The target was GrlR, a negative regulator of type III secretion (T3SS) from Propionispora.

Target sequence, possibly a single domain of the protein: MSKSIWSFQFRTKNLSFGAGTAVLDGDQLIGGDASFYHVGKLSFENDAITGSVCVNKHGTGPSFFGAIHSYTLSLTGHRKEDQMTLSGYMVENPLLKITMELTKILDLE

Starting nanobody, numbered sequentially along the chain: EVQLVESGGGVVQPGGSLRLSCVASRIIGRIDLMAWYRQTPGNQRDWLATIDSKGDTAYADSVKGRFTVSRDNAKNTVYLQMNSLRPEDTALYYCRDLDYGYWGQGTLVTVSS

This is the structural model for those sequences.
Amino acid sequence: MSKSIWSFQFRTKNLSFGAGTAVLDGDQLIGGDASFYHVGKLSFENDAITGSVCVNKHGTGPSFFGAIHSYTLSLTGHRKEDQMTLSGYMVENPLLKITMELTKILDLE
Amino acid sequence: EVQLVESGGGVVQPGGSLRLSCVASRIIGRIDLMAWYRQTPGNQRDWLATIDSKGDTAYADSVKGRFTVSRDNAKNTVYLQMNSLRPEDTALYYCRDLDYGYWGQGTLVTVSS
Repeated sequence: MSKSIWSFQFRTKNLSFGAGTAVLDGDQLIGGDASFYHVGKLSFENDAITGSVCVNKHGTGPSFFGAIHSYTLSLTGHRKEDQMTLSGYMVENPLLKITMELTKILDLE
Repeated sequence: EVQLVESGGGVVQPGGSLRLSCVASRIIGRIDLMAWYRQTPGNQRDWLATIDSKGDTAYADSVKGRFTVSRDNAKNTVYLQMNSLRPEDTALYYCRDLDYGYWGQGTLVTVSS
């Protein structure tokens, strides 16, 4: 139904480690950067968000997390206007806290 | 400027043990989220274990039960105790500060008879 294009940035506590674009198509978030693509599902309850994002390597460059081909992020957060701020952790290494910040670029149809 | 220096690598027989150390120097605060990785020739670095400032740990399946990560906050030091070593554990071992992305220079572990 509704589709929109977003810019995104992944961050650890003190470092940005990935940035690119994604399409939000209903509850499905699909996007990527030069090294990884992601496919995720976001559930919206008013402004509250919960989500699961699977990230997969498609490039040959180095990964910030080492020799990892895929990982899963468990995220929660909120939306406000043209912004979504999601935070959570990598399921495979749950001590690693990650944020994903998204800013809407445009609405499609 | 934070510098991470690994030590304790060496040559050991299969079934043996080694303890690696990673000392953080040139740091004003204390280290928080730290990890151990290893690298074999021609491959990217593999994650092994993570430890946070509270001492909570996580391990890759390949080393769970054989390797133990620990820390001494007073010394800004993280340790990797490696037991029941196998030839496939031969690698260059790195510590890493996951909050800032710094790597150490690595310490070589060779497991051979």

All structures and binding outcomes described here were computed, and none was measured.

Step 1 made the change D99K in the binder's CDR3, where Asp99 rested against the target's Lys13. The binder with D99K was predicted to underperform the starting design by a wide margin. It could not be placed reliably on the target, possibly because a positive charge had replaced a negative one beside a lysine. The starting sequence remained the working design.

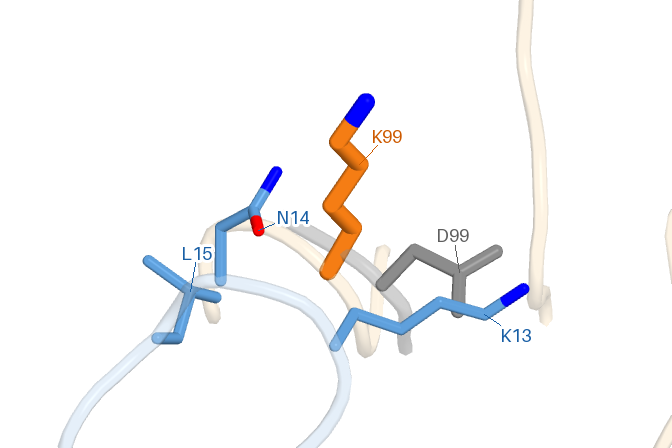
D99K near the target's Lys13, Asn14 and Leu15, with the old side chain in gray, the new one in orange and target residues in blue. Only one of the repeated predictions is pictured each time, with dashes for its possible hydrogen bonds; the discussion ignores those that don't recur across predictions.

Step 2 combined T50N and D52W in CDR2. The binder's Thr50 hydrogen-bonded to the target's Asn93 and lay against its Leu95, which binder Asp52 only grazed. The pair tended to worsen predicted binding severely and was dropped. No dependable binding geometry emerged, so the loss of threonine's methyl group could not be separated from the added bulk of tryptophan.

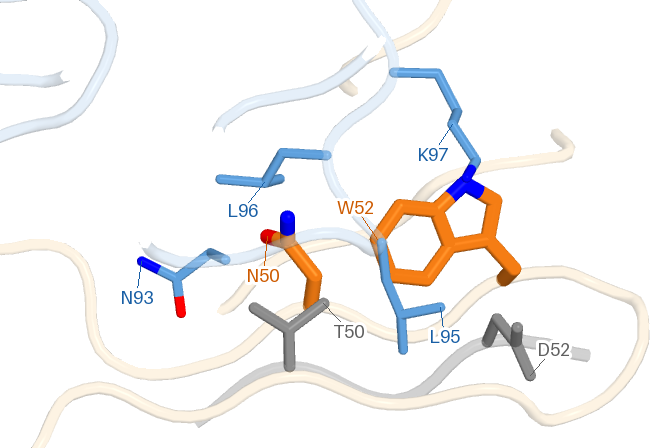
T50N and D52W near the target's Asn93, Leu95 and Leu96.

Step 3 introduced D99W at the binder's contact with target Lys13. Of the working design and this variant, the better predicted binder was the working design, by far. The variant's placement was uncertain. Like lysine, tryptophan removed the negative charge and added size, and either could have mattered.

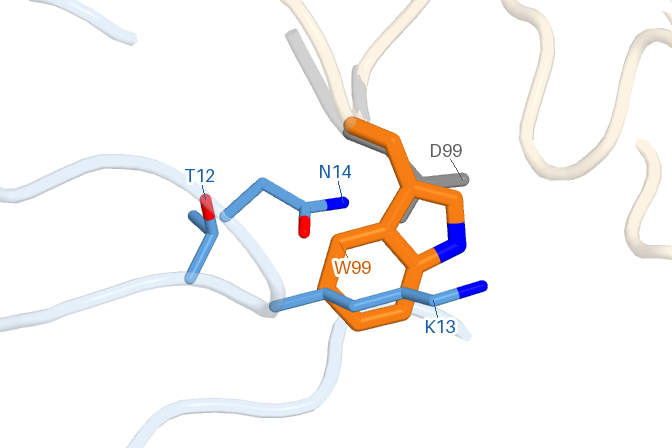
D99W overlaid on the earlier design's pose, near the target's Thr12, Lys13 and Asn14.

Step 4 combined L33F, T50V, T57L and Y100I. The binder's Leu33 in CDR1 touched the target's Leu95 and Leu96, Thr50 engaged Asn93 and Leu95, Thr57 skimmed Leu95, and Tyr100 lay against Asn14. The variant appeared in the model to bind much less strongly than the working design and was discarded. It yielded no trustworthy complex. Valine could not have kept the hydrogen bond to target Asn93, but no single change could be blamed.

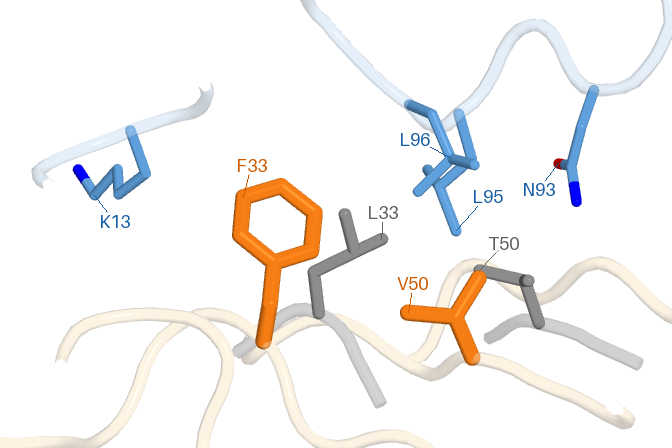
L33F and T50V near the target's Lys13, Asn93, Leu95 and Leu96.

Step 5 paired L98I and Y100D in CDR3. The binder's Leu98 lightly touched the target's Thr12, Asn93 and Leu96, while Tyr100 leaned on Asn14. Predicted binding improved, and both changes entered the working design. Binder Asp100 kept the contact with Asn14 and added a hydrogen bond to it, and Asp99 gained a backbone hydrogen bond to target Thr12. Ile98 made only light contacts, with the target's Thr12, Phe64, Phe65 and Leu96. A short acceptor plausibly suited the asparagine amide better than a ring did, although the two changes were not separated.

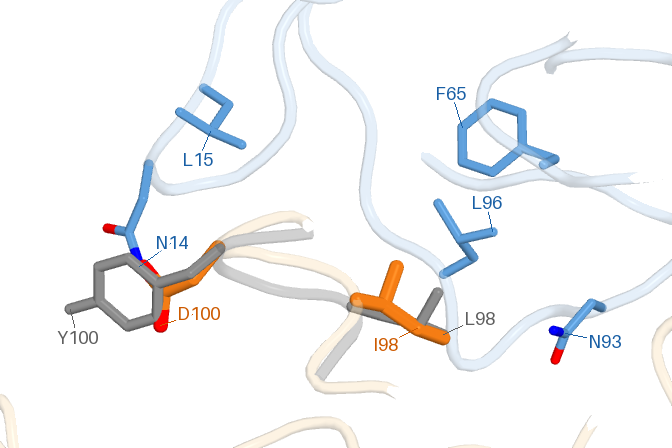
L98I and Y100D near the target's Asn14, Leu15, Phe65, Asn93 and Leu96.

Step 6 tested D99Q. The binder's Asp99 now sat against the target's Thr12 and Lys13, with its backbone hydrogen bond to Thr12. The binder with D99Q fell far short of the working design in the prediction and was not kept. Gln99 retained that bond and added one to the Lys13 backbone, and binder Asp32 formed a salt bridge with Lys13. These gains did not explain the result, though the missing charge or the lost side-on contact with Thr12 might have.

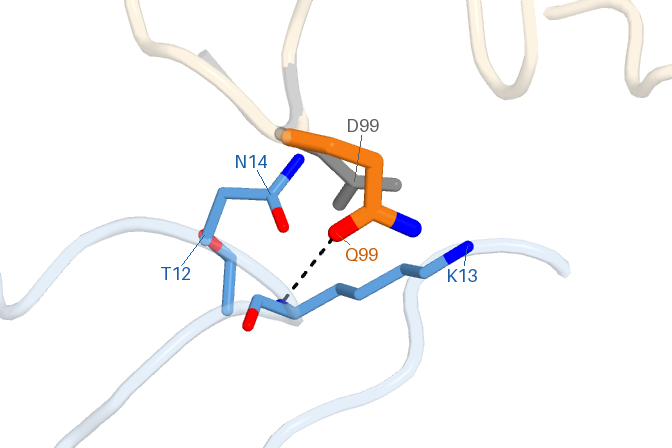
D99Q near the target's Thr12, Lys13 and Asn14.

Step 7 made D100G, removing the binder side chain that hydrogen-bonded to target Asn14. This tended to worsen modelled binding, and Asp100 stayed. Glycine only brushed the target's Asn14 and Leu15, and binder Asp99 lost its backbone bond to Thr12. The aspartate therefore seemed both to hold Asn14 and to help position the loop.

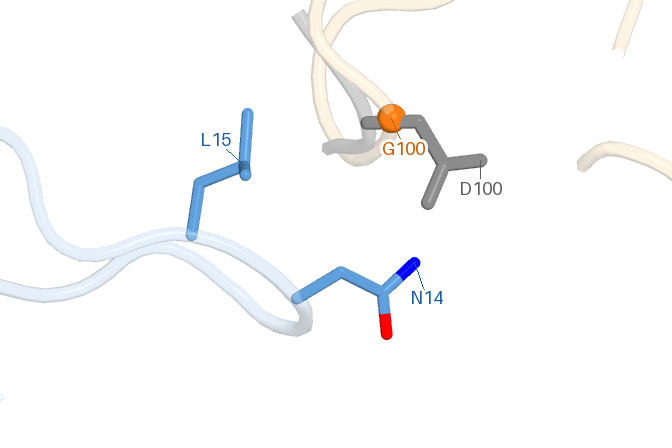
D100G near the target's Asn14 and Leu15.

Step 8 introduced A58Y in CDR2, where the binder's Ala58 touched only target Leu95. Of the two designs, the better predicted binder was the variant, which became the working design. Tyr58 spread across the target's Asn93, Pro94 and Leu95. Elsewhere, binder Asp32 gained a salt bridge with Lys13, and Tyr37 a hydrogen bond to the backbone of target Phe65. The broad ring probably covered proline and leucine surface that a methyl group could not reach.

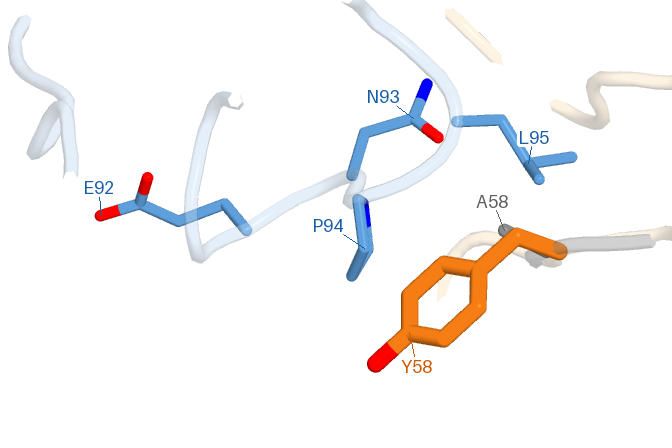
A58Y near the target's Glu92, Asn93, Pro94 and Leu95.

Step 9 made D100S at the binder's hydrogen bond to target Asn14. The variant seemed, as modelled, to bind far less strongly than the working design and was set aside. Ser100 made only glancing contact with the target's Asn14 and Leu15. Binder Asp99 gained a bond between its backbone and that of Asn14 but no longer rested on Thr12. Serine was probably too short to stand in for the carboxylate.

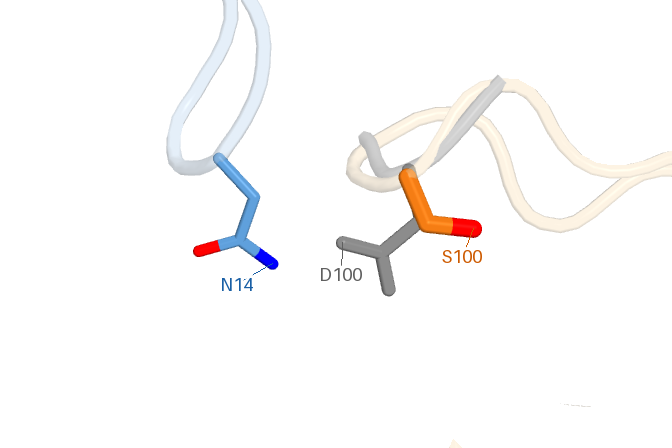
D100S beside the target's Asn14.

Step 10 tested D99S, shortening the binder residue that lay against the target's Thr12 and Lys13. Predicted binding worsened sharply, and Asp99 was retained. Ser99 kept the backbone hydrogen bond to Thr12 but lost the close fit against both residues. Since small and large replacements had both fared poorly, bulk alone was an unlikely explanation, and aspartate's charge and shape seemed more relevant.

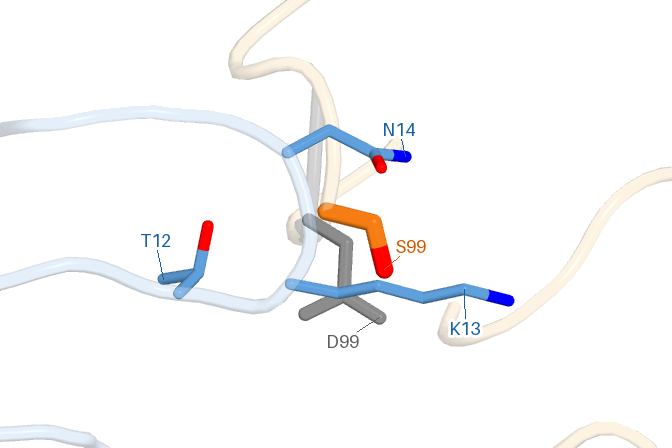
D99S near the target's Thr12, Lys13 and Asn14.

Step 11 combined R30S in CDR1 with the reversions Y58A, I98L and D100Y. The binder's Arg30 had no consistent partner, Tyr58 covered the target's Asn93 to Leu95, Ile98 touched Leu96, and Asp100 bonded to Asn14. This binder was predicted to underperform the working design greatly and was dropped. Ala58 reached only Leu95, Leu98 made faint contacts, Tyr100 formed no bond to Asn14, and Ser30 found no steady partner. Binder Tyr37 also lost its hold on target Phe65, and Asp99 its bond to Thr12. Undoing the earlier gains was the likely cause.

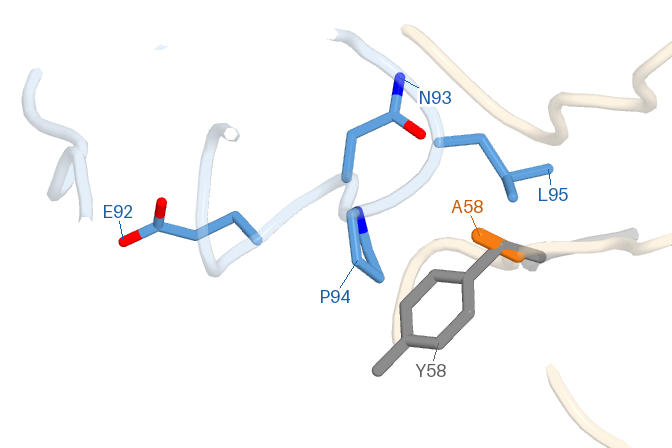
Y58A near the target's Glu92, Asn93, Pro94 and Leu95.

Step 12 introduced I51Y in CDR2, where the binder's Ile51 had marginal contact with target Leu95. The change tended to worsen computed binding severely and was not adopted. No reliable complex was obtained. This residue usually points into the nanobody core, so a tyrosine might have distorted the loop.

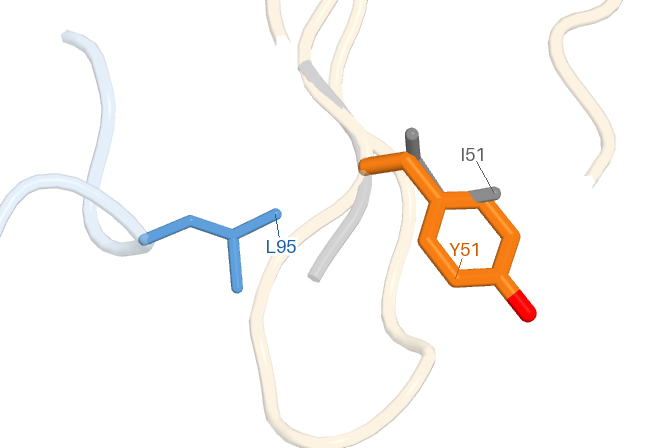
I51Y overlaid on the earlier design's pose, near the target's Leu95.

Step 13 combined G29S, L33V, D56N and Y58F. The binder's Gly29 had no steady partner, Leu33 touched the target's Leu95 and Leu96, Asp56 grazed Leu95, and Tyr58 covered Asn93 to Leu95. Between the working design and the variant, the prediction favored the variant, and all four changes were carried forward. Binder Asn56 settled against Leu95, and Phe58 kept the tyrosine's contacts, suggesting that the hydroxyl was dispensable. Ser29 remained uninvolved, Val33 drew back from both leucines, and the salt bridge from Asp32 to target Lys13 disappeared. A neutral residue beside Leu95 might have helped, but no change was isolated.

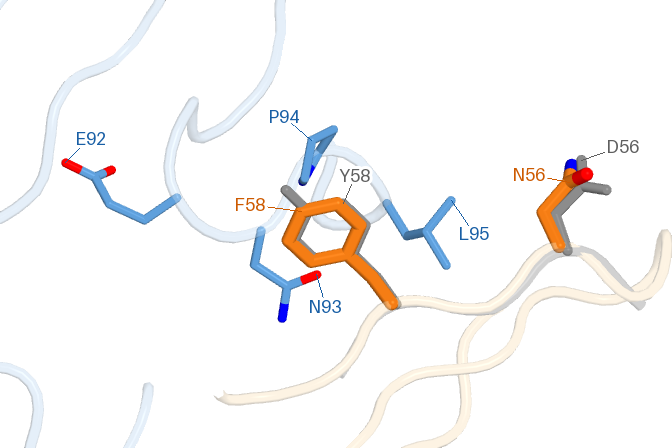
Y58F and D56N near the target's Glu92, Asn93, Pro94 and Leu95.

Step 14 paired D100G with G101D, shifting the aspartate one place along CDR3. The binder's Asp100 bonded to target Asn14, and Gly101 skimmed Leu15 and Phe64. The variant appeared to bind less strongly in the model, so the working design stood. Gly100 lost the hydrogen bond, although binder Asp99 now touched Asn14. Asp101 lay against target Phe64, on which binder Arg96 no longer rested. The carboxylate apparently could not do the same job from the next position.

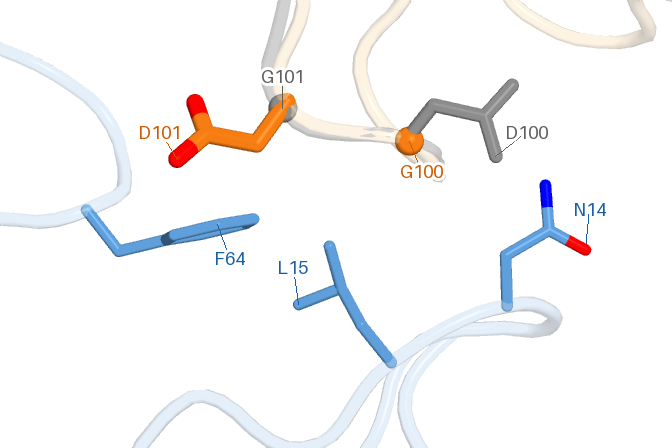
D100G and G101D near the target's Asn14, Leu15 and Phe64.

Step 15 made D99R at the binder's contact with the target's Thr12 and Lys13. Predicted binding worsened greatly, and the change was discarded. As with lysine, the model could not settle on a placement. Repulsion from Lys13 could have added to the cost of losing aspartate.

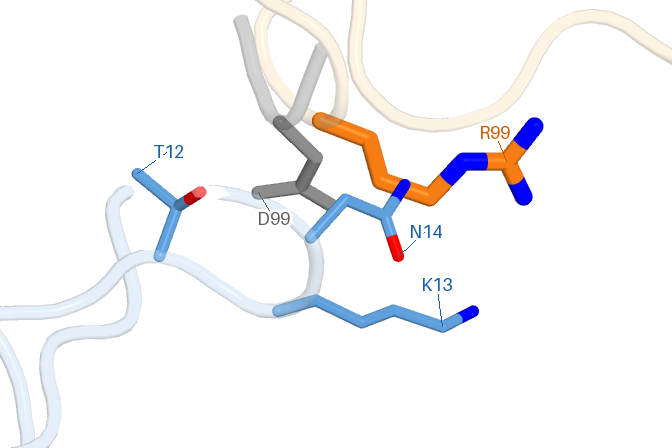
D99R overlaid on the earlier design's pose, near the target's Thr12, Lys13 and Asn14.

Step 16 combined D52K and G101N. The binder's Asp52 lay at the edge of target Leu95, and Gly101 just reached Leu15 and Phe64. The binder with both changes was predicted to trail the working design by a large margin and was not kept. Its position on the target was unresolved, so contacts offered no explanation.

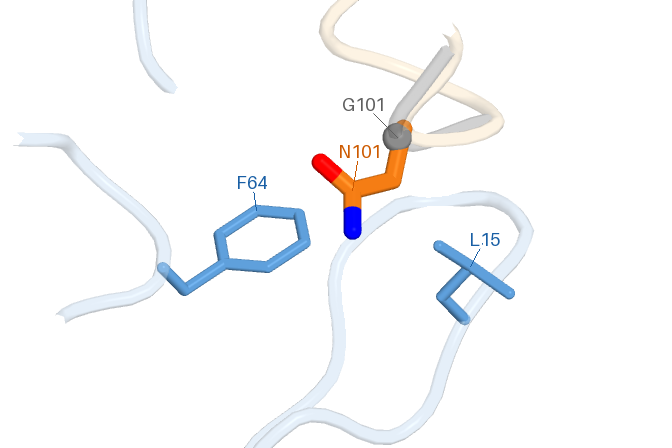
G101N overlaid on the earlier design's pose, near the target's Leu15 and Phe64.

Step 17 paired I98V and D99W. The binder's Ile98 rested on target Leu96, and Asp99 engaged Thr12 and Lys13. The pair tended to worsen predicted binding severely and was dropped. No credible arrangement emerged. D99W alone had behaved similarly in step 3, so little could be learned about valine.

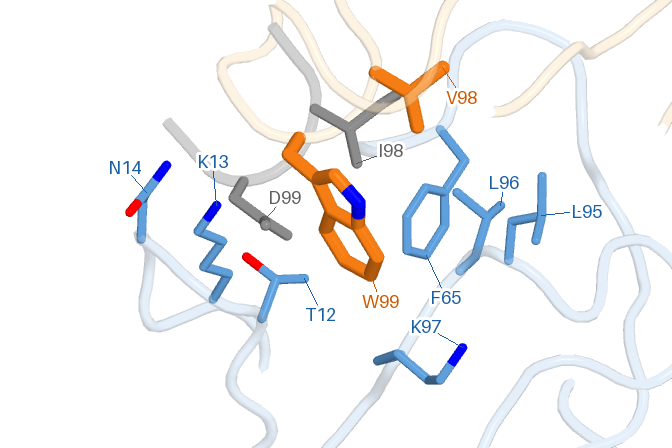
I98V and D99W near the target's Thr12, Lys13, Asn14, Phe65 and Leu96.

Step 18 combined T50I, I51Y, D52E and N56Y in CDR2. All four original binder residues touched target Leu95, Ile51 and Asp52 only faintly, and Thr50 also bonded to Asn93. Of the two designs, the working design was the much better predicted binder and was retained. Binder Ile50 lay against Leu95 and Leu96 but lost the hydrogen bond, Glu52 and Tyr56 touched Leu95, and Tyr51 had no steady partner. Binder Asp32 regained its salt bridge with Lys13, and Gln44 left target Ala67 to bond with His69. The lost Asn93 bond and I51Y, already unfavorable alone, were both plausible causes.

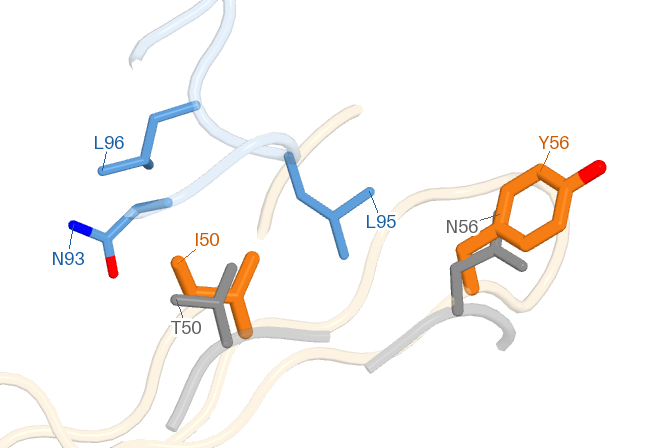
T50I and N56Y near the target's Asn93, Leu95 and Leu96.

Step 19 paired T50S and F58T. The binder's Thr50 engaged the target's Asn93 and Leu95, and Phe58 spanned Asn93, Pro94 and Leu95. The variant seemed in the prediction to bind less strongly than the working design and was not adopted. Both new residues hydrogen-bonded to Asn93, but Ser50 lost Leu95 and Thr58 lost Pro94. Binder Asp52 replaced Asn56 against Leu95. The extra hydrogen bond apparently did not make up for the reduced nonpolar coverage.

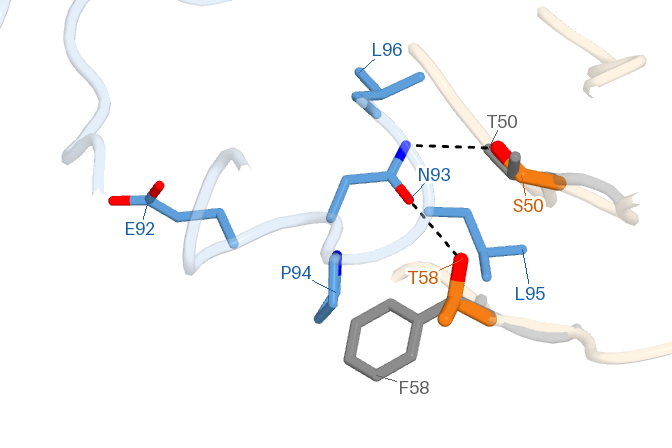
T50S and F58T near the target's Asn93, Pro94, Leu95 and Leu96.

The best design was the one from step 13, which differed from the start by G29S, L33V, D56N, A58F, L98I and Y100D. It was predicted to bind far better than the starting nanobody, and its interface was modelled with confidence.

Final sequence: EVQLVESGGGVVQPGGSLRLSCVASRIISRIDVMAWYRQTPGNQRDWLATIDSKGNTFYADSVKGRFTVSRDNAKNTVYLQMNSLRPEDTALYYCRDIDDGYWGQGTLVTVSS

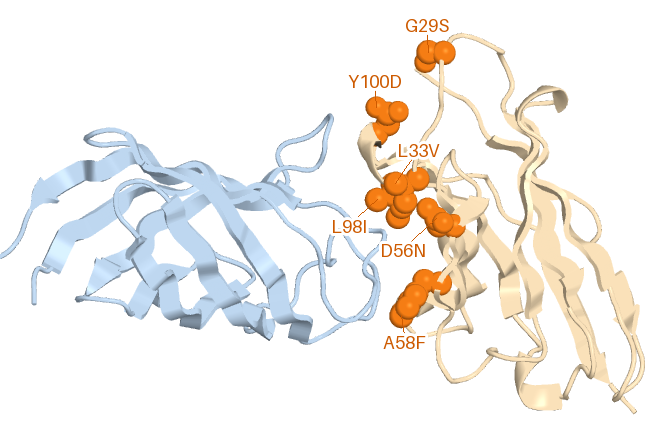
The final complex, with the target in pale blue, the binder in pale orange and side chains that differ from the start as orange spheres.

The predictions favored a binder that engaged three target loops. Against target Thr12 to Asn14, they favored aspartate at binder positions 99 and 100, the first beside Lys13 and the second hydrogen-bonded to Asn14. Against target Asn93 to Leu96, they favored an aromatic ring at 58 and threonine at 50, which offered both a hydrogen bond and a methyl group. Binder Asn56 and Ile98 also touched this patch, though neither was tested alone. Target Phe64, Phe65 and Ala67 were held, partly through their backbone, by binder Arg96, Tyr37, Gln44 and Arg45, while Trp47 met Asn93. None of these five binder residues was varied.

The predictions disfavored every replacement tried for binder Asp99, as well as glycine or serine at 100, tyrosine at 51 and small residues at 58. Every variant that replaced Thr50 also did worse, though each carried other changes. A salt bridge from binder Asp32 to target Lys13 did not track the outcomes, and binder Arg30 remained close to that lysine as an unresolved like-charge pair. Overall, the model favored short acidic side chains at the target's Lys13 and Asn14, and broad nonpolar cover over its Pro94 and Leu95.